# Tuning a minibinder against a DUF1934 protein

A tyrosine sits in a loop of the target, a DUF1934 domain-containing protein from the Terrabacteria group, and two helices of a 79-residue minibinder gather around it.

Target sequence: MKAKIELRVGEQREKVISDGVGFYSKGRLRYFELDQKTKQEVWFDQDKIEIVRKGEVETRLRFRRFGLSSCEVNSQYGCMQVPVRLLKYEIYPLGIYLSYQMNEEDLYHFYWNIEPLG

Starting binder: MESFEEFMEQVREEAGGDEEVVAQFEKVLRKVAGSYAVGKLSKSGEEAIERLRELIARVEESRRVKLEKMLDDVLEEFR

Structure prediction before any mutation:
Amino acid sequence: MKAKIELRVGEQREKVISDGVGFYSKGRLRYFELDQKTKQEVWFDQDKIEIVRKGEVETRLRFRRFGLSSCEVNSQYGCMQVPVRLLKYEIYPLGIYLSYQMNEEDLYHFYWNIEPLG
Amino acid sequence: MESFEEFMEQVREEAGGDEEVVAQFEKVLRKVAGSYAVGKLSKSGEEAIERLRELIARVEESRRVKLEKMLDDVLEEFR
Repeated sequence: MKAKIELRVGEQREKVISDGVGFYSKGRLRYFELDQKTKQEVWFDQDKIEIVRKGEVETRLRFRRFGLSSCEVNSQYGCMQVPVRLLKYEIYPLGIYLSYQMNEEDLYHFYWNIEPLG
Repeated sequence: MESFEEFMEQVREEAGGDEEVVAQFEKVLRKVAGSYAVGKLSKSGEEAIERLRELIARVEESRRVKLEKMLDDVLEEFR
């Protein structure tokens, strides 16, 4: 179904990645970033979330409550694995919160808000 | 360029075997690739880039132009 999908990144939700009409179904989000060219697709359930970002470079983030998490980056420099570790993963009726560590150093926070449109 | 390892071997060749440059270049590549996945370059990523530029400035002058171009190309790819 159509939904307004907002994705914010940062501990204070300071950076907007997406804010517009996308598609929401059980366990799946599909939307464009603000540039209307880069597409994100999210698959999620109670135990895992996978985020695919498709632009000039393609990235795939996979987080699991039980098991290994991964980040794959495909570019002209080949396929790279970037170390990631899940810190917190919460699902709400119309929202998702995700925090994780990248490169054993950097902390990231993702906040999705979903507003069904009909 | 078919793989990350092949690219890093090219970096090693252009750096004349300077392992500190190679290691920092790999760190920068992982930081900018990771920041692309998030859409936000971290402060540590910015610091890693500046450190790499400092290391490149210390190598033989004949290698600096190529190494800086390789770095600039990476940064443009993941901007």

That tyrosine, Y77, meets binder helices 1 and 4. Helix 2 lies against target V73 and M80, and the loop after it reaches toward target T59, Y108 and F110. Every complex here is a computed model, and every binding outcome is predicted rather than measured. Each mutant is made from and compared with the reference, the best design so far.

## 1. Mutant S3V+K40H

S3V+K40H leaves predicted binding essentially unchanged, so the starting design remains the reference. Near the binder's N-terminus, S3 only grazes the target, whereas valine reaches target M80. In the binder's central loop, K40 gives up a salt bridge to target E14, and histidine rests against target K15 and Y108. These exchanges may offset one another.

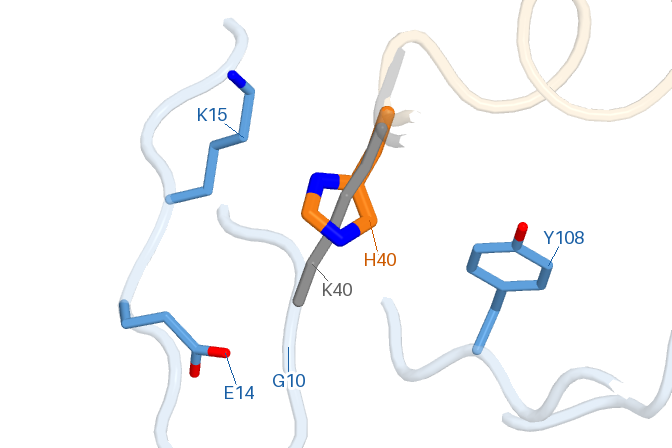
K40H near target E14, K15 and Y108, with the old side chain gray, the new one orange and target residues blue. These views use one predicted model apiece and draw its polar contacts as dashes; only those that persist from model to model count as bonds in the text.

## 2. Mutant S44D+E77R

S44D+E77R is predicted to be harmless but no improvement, and is not kept. On binder helix 3, S44 hydrogen-bonds to target D106; aspartate instead places a negative charge beside that residue and target E105. On helix 4, the new R77 forms a salt bridge with target E56. Attraction at one site plausibly balances repulsion at the other.

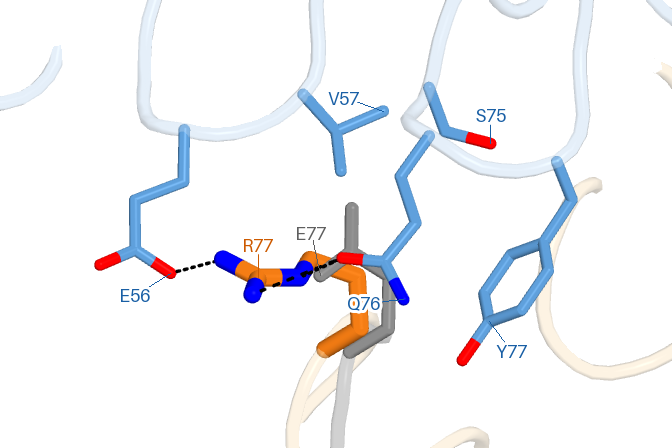
E77R beside target E56, V57, Q76 and Y77.

## 3. Mutant F4N+D73P

The predicted effect of F4N+D73P is neutral, and the reference stands. On binder helix 1, N4 still touches target M80 but lacks F4's backbone hydrogen bond to target Y77. Binder position 73, on helix 4, has little target contact before or after. Proline usually disturbs a helix, and the contacts do not clearly explain this tolerance.

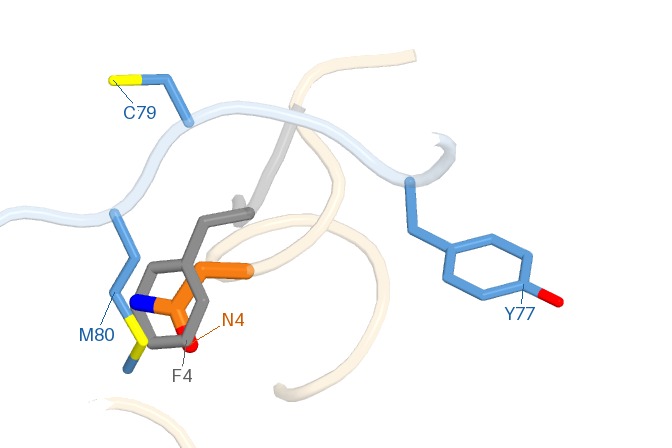
F4N with target Y77, C79 and M80.

## 4. Mutant L29M+A37L

L29M+A37L brings a large predicted gain and becomes the reference. In the binder loop, A37 touches target T59, whereas leucine extends to target R53, L61 and F110. On helix 2, M29 retains the contact with target M80 and adds one with Y77. Both substitutions probably bury more nonpolar surface, although their shares of the gain cannot be separated.

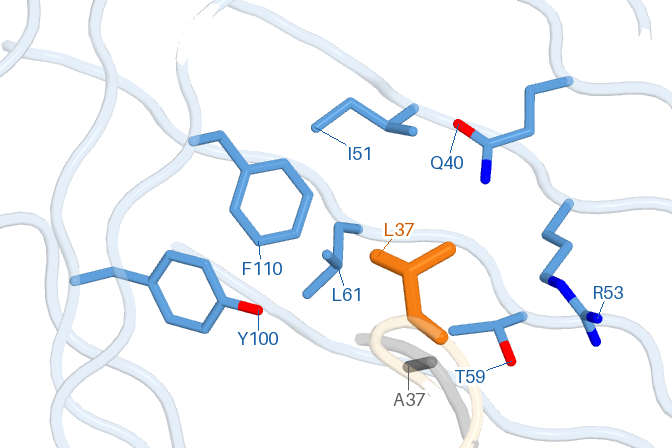
A37L among target I51, R53, T59, L61 and F110.

## 5. Mutant G34I+K40R

With G34I+K40R, predicted binding is much weaker, and the pair is discarded. G34 on binder helix 2 scarcely meets the target, while isoleucine presses against target M102 and Y108. Binder R40 pairs with target E14. Despite these additions, binder R30 and K31 lose their contacts with target N103, suggesting that bulk at position 34 displaces the helix.

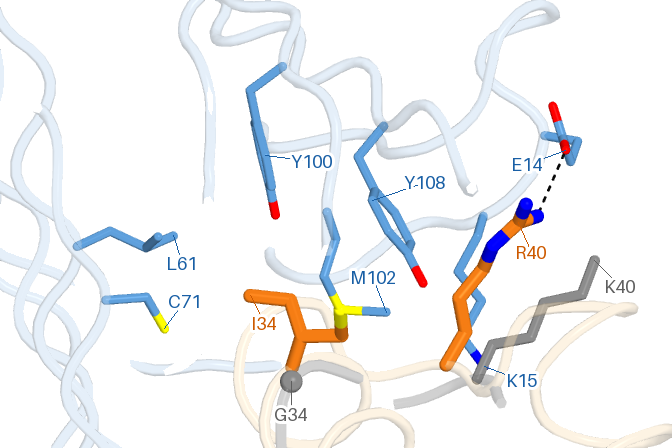
G34I and K40R with target E14, K15, M102 and Y108.

## 6. Mutant M29F+R30T

M29F+R30T underperforms in silico and is set aside. Binder F29 touches the same target residues as methionine, Y77 and M80. Next along helix 2, threonine contacts target V82, but the backbone hydrogen bond from position 30 to target N103 disappears. Binder A33 also loses target V73, so the helix may sit less snugly.

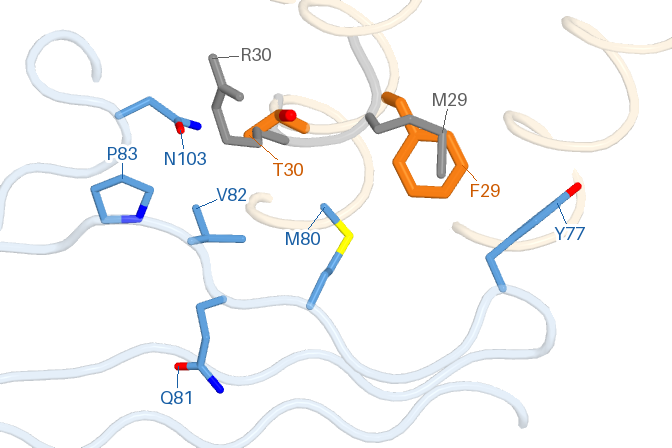
M29F and R30T near target Y77, M80, V82 and N103.

## 7. Mutant A33I+L37F

A33I+L37F produces a large predicted loss, leaving the reference in place. On binder helix 2, I33 meets target V73 and M80, just as alanine does. Binder F37 keeps leucine's partners and adds target Q40, I51 and T59. Touching more residues need not mean fitting better: either enlarged side chain may crowd a space that is already filled.

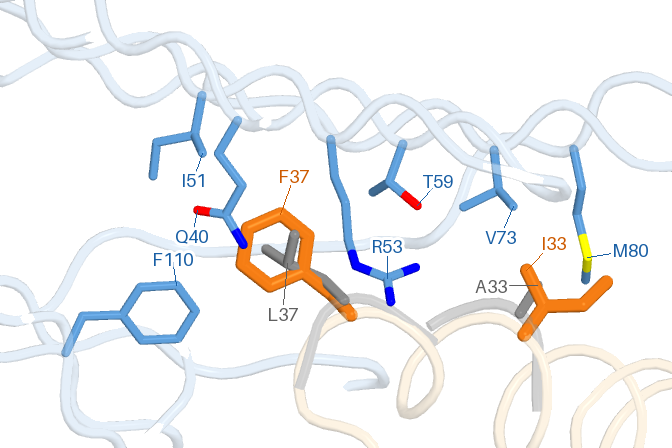
A33I and L37F with target Q40, I51, V73, M80 and F110.

## 8. Mutant L37V+F78L

L37V+F78L is predicted to be harmful and is not carried forward. The shorter binder V37 touches target T59, L61 and M102 but no longer reaches R53 or F110. On binder helix 4, F78 lies against target V57, S75 and Y77, while leucine finds no lasting partner. Either reduction in size could leave the interface underfilled.

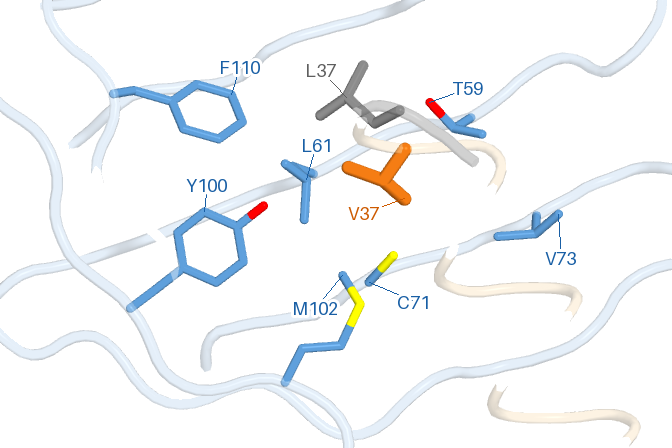
L37V among target T59, L61, M102 and F110.

## 9. Mutant F7L+K40E

For F7L+K40E the predicted effect is negative, so neither is retained. Binder position 7, on helix 1, contacts target Y77 with either side chain, and binder E40 gains a salt bridge to target K15. However, binder D73 and V74 lose their backbone hydrogen bonds to that tyrosine. The F7 ring may help hold it in position.

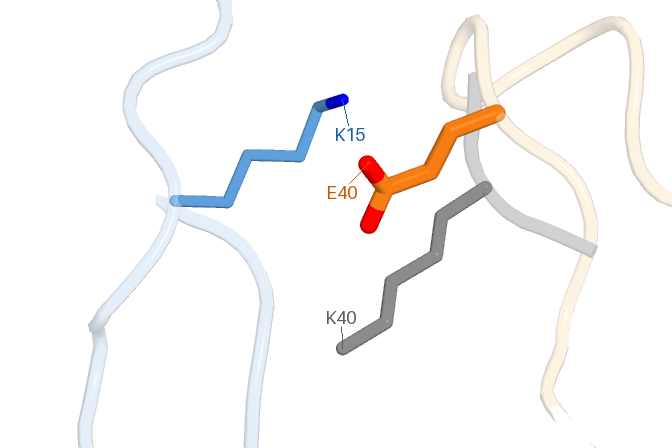
K40E beside target K15.

## 10. Mutant G34R+V38I

G34R+V38I underperforms by a wide margin in silico and is dropped. Binder R34 forms salt bridges with target E105 and D106, but binder K31 loses its own bridge to D106. In the binder loop, I38 keeps target Y108 and loses F110. As with G34I, contacts from binder R30 and K31 to target N103 vanish, again suggesting little room at position 34.

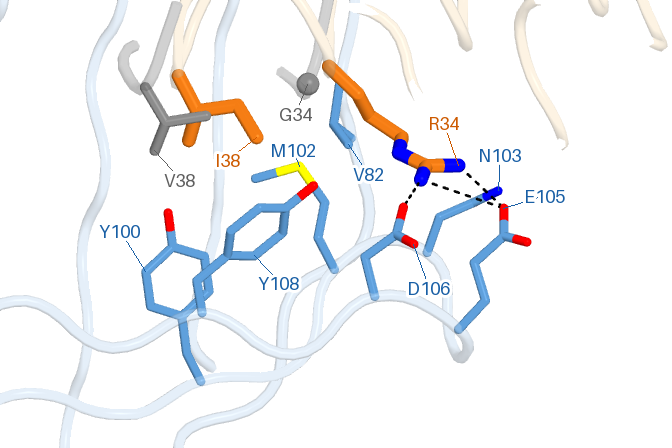
G34R and V38I with target M102, N103, E105, D106 and Y108.

## 11. Mutant S3N+M29L

Predicted binding is weaker for S3N+M29L, and the reference is unchanged. Binder position 3 stays at the fringe of the interface. Restoring leucine at binder position 29 preserves contact with target M80 but forfeits Y77. This suggests that methionine's longer reach matters, though an effect of S3N cannot be excluded.

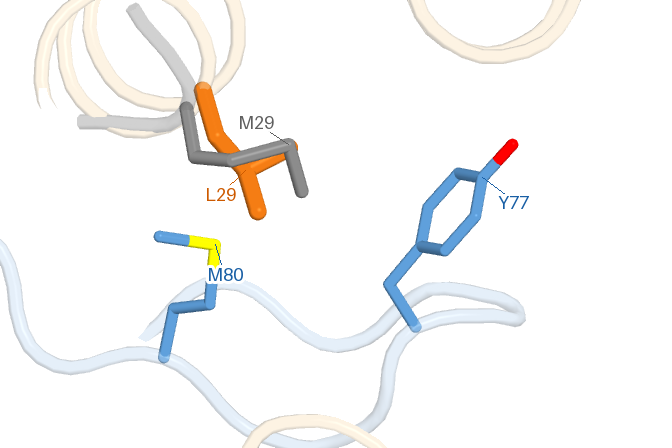
M29L next to target Y77 and M80.

## 12. Mutant A33W+E77T

A33W+E77T has a strongly negative predicted effect and is rejected. Binder W33 extends beyond alanine's partners to target S75 and Y77, while binder T77 loses glutamate's hydrogen bond to target Q76 and only skims the surface. Backbone hydrogen bonds from binder D73 and V74 to target Y77 also disappear. The bulky indole may wedge helix 4 away from the target loop.

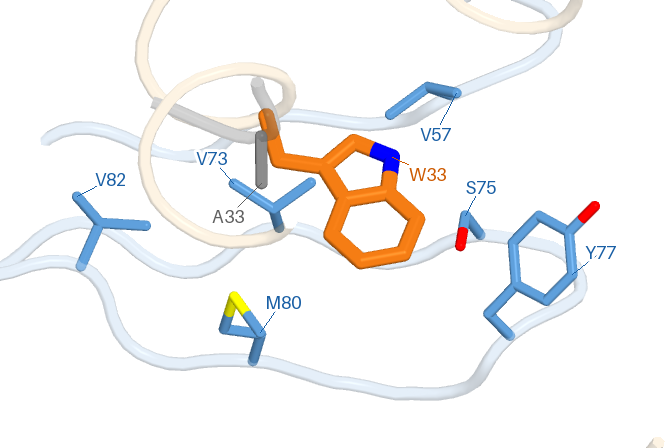
A33W among target V73, S75, Y77 and M80.

## 13. Mutant K31N+E77V

K31N+E77V outperforms the reference in silico and replaces it. Binder E77 lies near the similarly charged target E56; valine removes that pairing while staying against target Q76 and Y77. On helix 2, N31 gives up lysine's salt bridges to target E105 and D106, while binder S44 gains a hydrogen bond to E105. Relief of repulsion may contribute, and exposed salt bridges are often worth little because water competes for the charges.

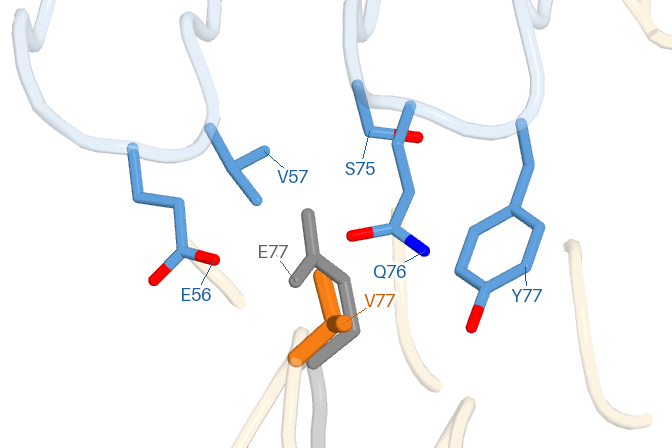
E77V beside target E56, V57, Q76 and Y77.

## 14. Mutant A33D+L37M

A large predicted loss follows A33D+L37M, so mutant 13 remains the reference. Binder D33 loses target M80 and sets a carboxylate against nonpolar target V73, probably at a high cost in desolvation. Binder M37 keeps only target F110, abandoning leucine's contacts with R53, T59 and L61. Both substitutions may erode the hydrophobic center.

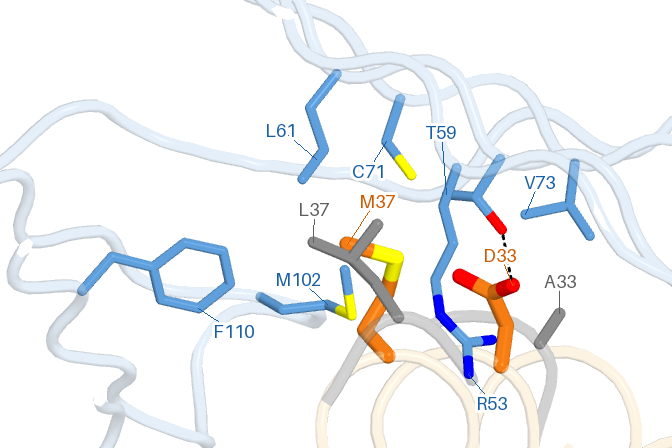
A33D and L37M with target R53, T59, L61, V73 and F110.

## 15. Mutant Y36R+V38P

Y36R+V38P is predicted to be helpful, and both substitutions enter the reference. At the end of binder helix 2, R36 lies along target R53 and V57 as tyrosine does, but trades a hydrogen bond to R53 for a close approach of positive charges. Binder P38 retains target Y108 and F110, losing V9 and a backbone hydrogen bond to K15.

The new contacts arise nearby: binder L37 reaches target I51, and binder K40 gains a salt bridge to target E14 and a backbone hydrogen bond to Y108. Proline restricts the backbone and may settle the loop into a better-fitting shape, though neither substitution is tested alone.

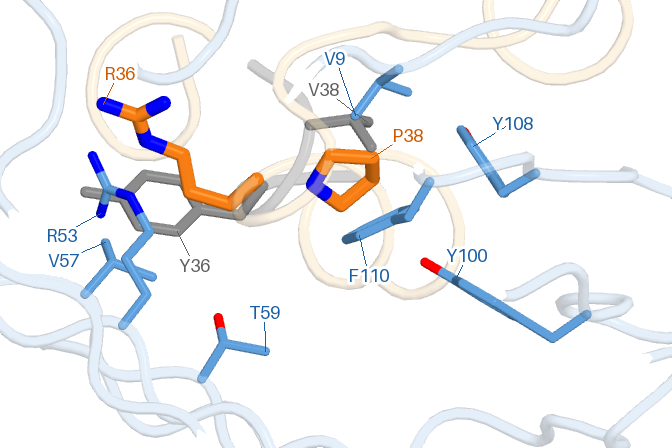
Y36R and V38P with target V9, R53, V57, Y108 and F110.

## 16. Mutant F7M+R30H

F7M+R30H gives a predicted loss and is not adopted. Binder M7 still contacts target Y77, and binder position 30 remains marginal with either side chain. Elsewhere, binder R36 stops resting against target R53. These contacts explain little, but as in mutant 9, the loss accompanies removal of the aromatic ring at position 7.

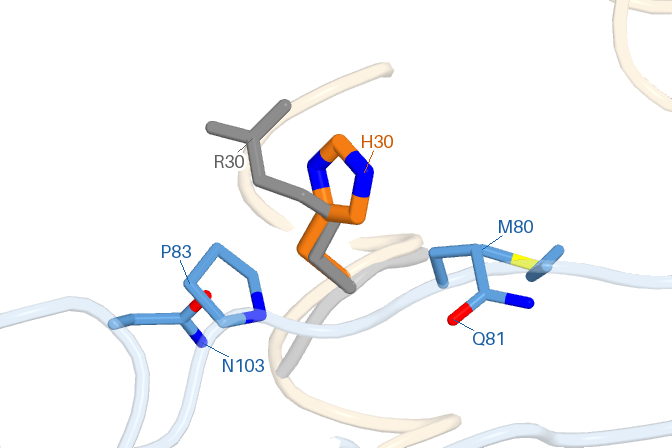
R30H near target M80, Q81, P83 and N103.

## The resulting design

The best design is mutant 15, which carries L29M+K31N+Y36R+A37L+V38P+E77V. Its predicted binding is much stronger than that of the starting binder, and its interface is modeled with confidence.

Final binder: MESFEEFMEQVREEAGGDEEVVAQFEKVMRNVAGSRLPGKLSKSGEEAIERLRELIARVEESRRVKLEKMLDDVLEVFR

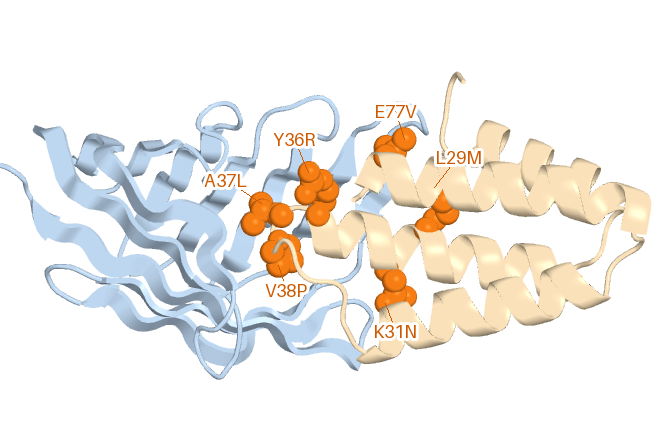
The final complex, with the target pale blue, the binder pale orange and side chains that differ from the start as orange spheres.

## What this target wants

The predictions favor a closely fitted, largely nonpolar interface, although paired substitutions make each preference an inference. At binder position 37, leucine best suits the patch formed by target I51, R53, T59, L61 and F110. Around target Y77 and M80, the models favor methionine at binder position 29 and phenylalanine at 7 and 78, with a backbone hydrogen bond from binder V74 to the tyrosine.

Binder helix 2 is predicted to fit best with small residues, A33 and G34, facing the target. Toward the edges, the favored binder pairs are N31 with V77, which leaves no like charge at position 77 beside target E56, and R36 with P38, whose ring meets target Y108 and F110.

The predictions argue against bulk or charge at binder positions 33 and 34, replacing L37, and removing the rings at 7 and 78. Extra contacts or a new salt bridge do not by themselves ensure a predicted gain.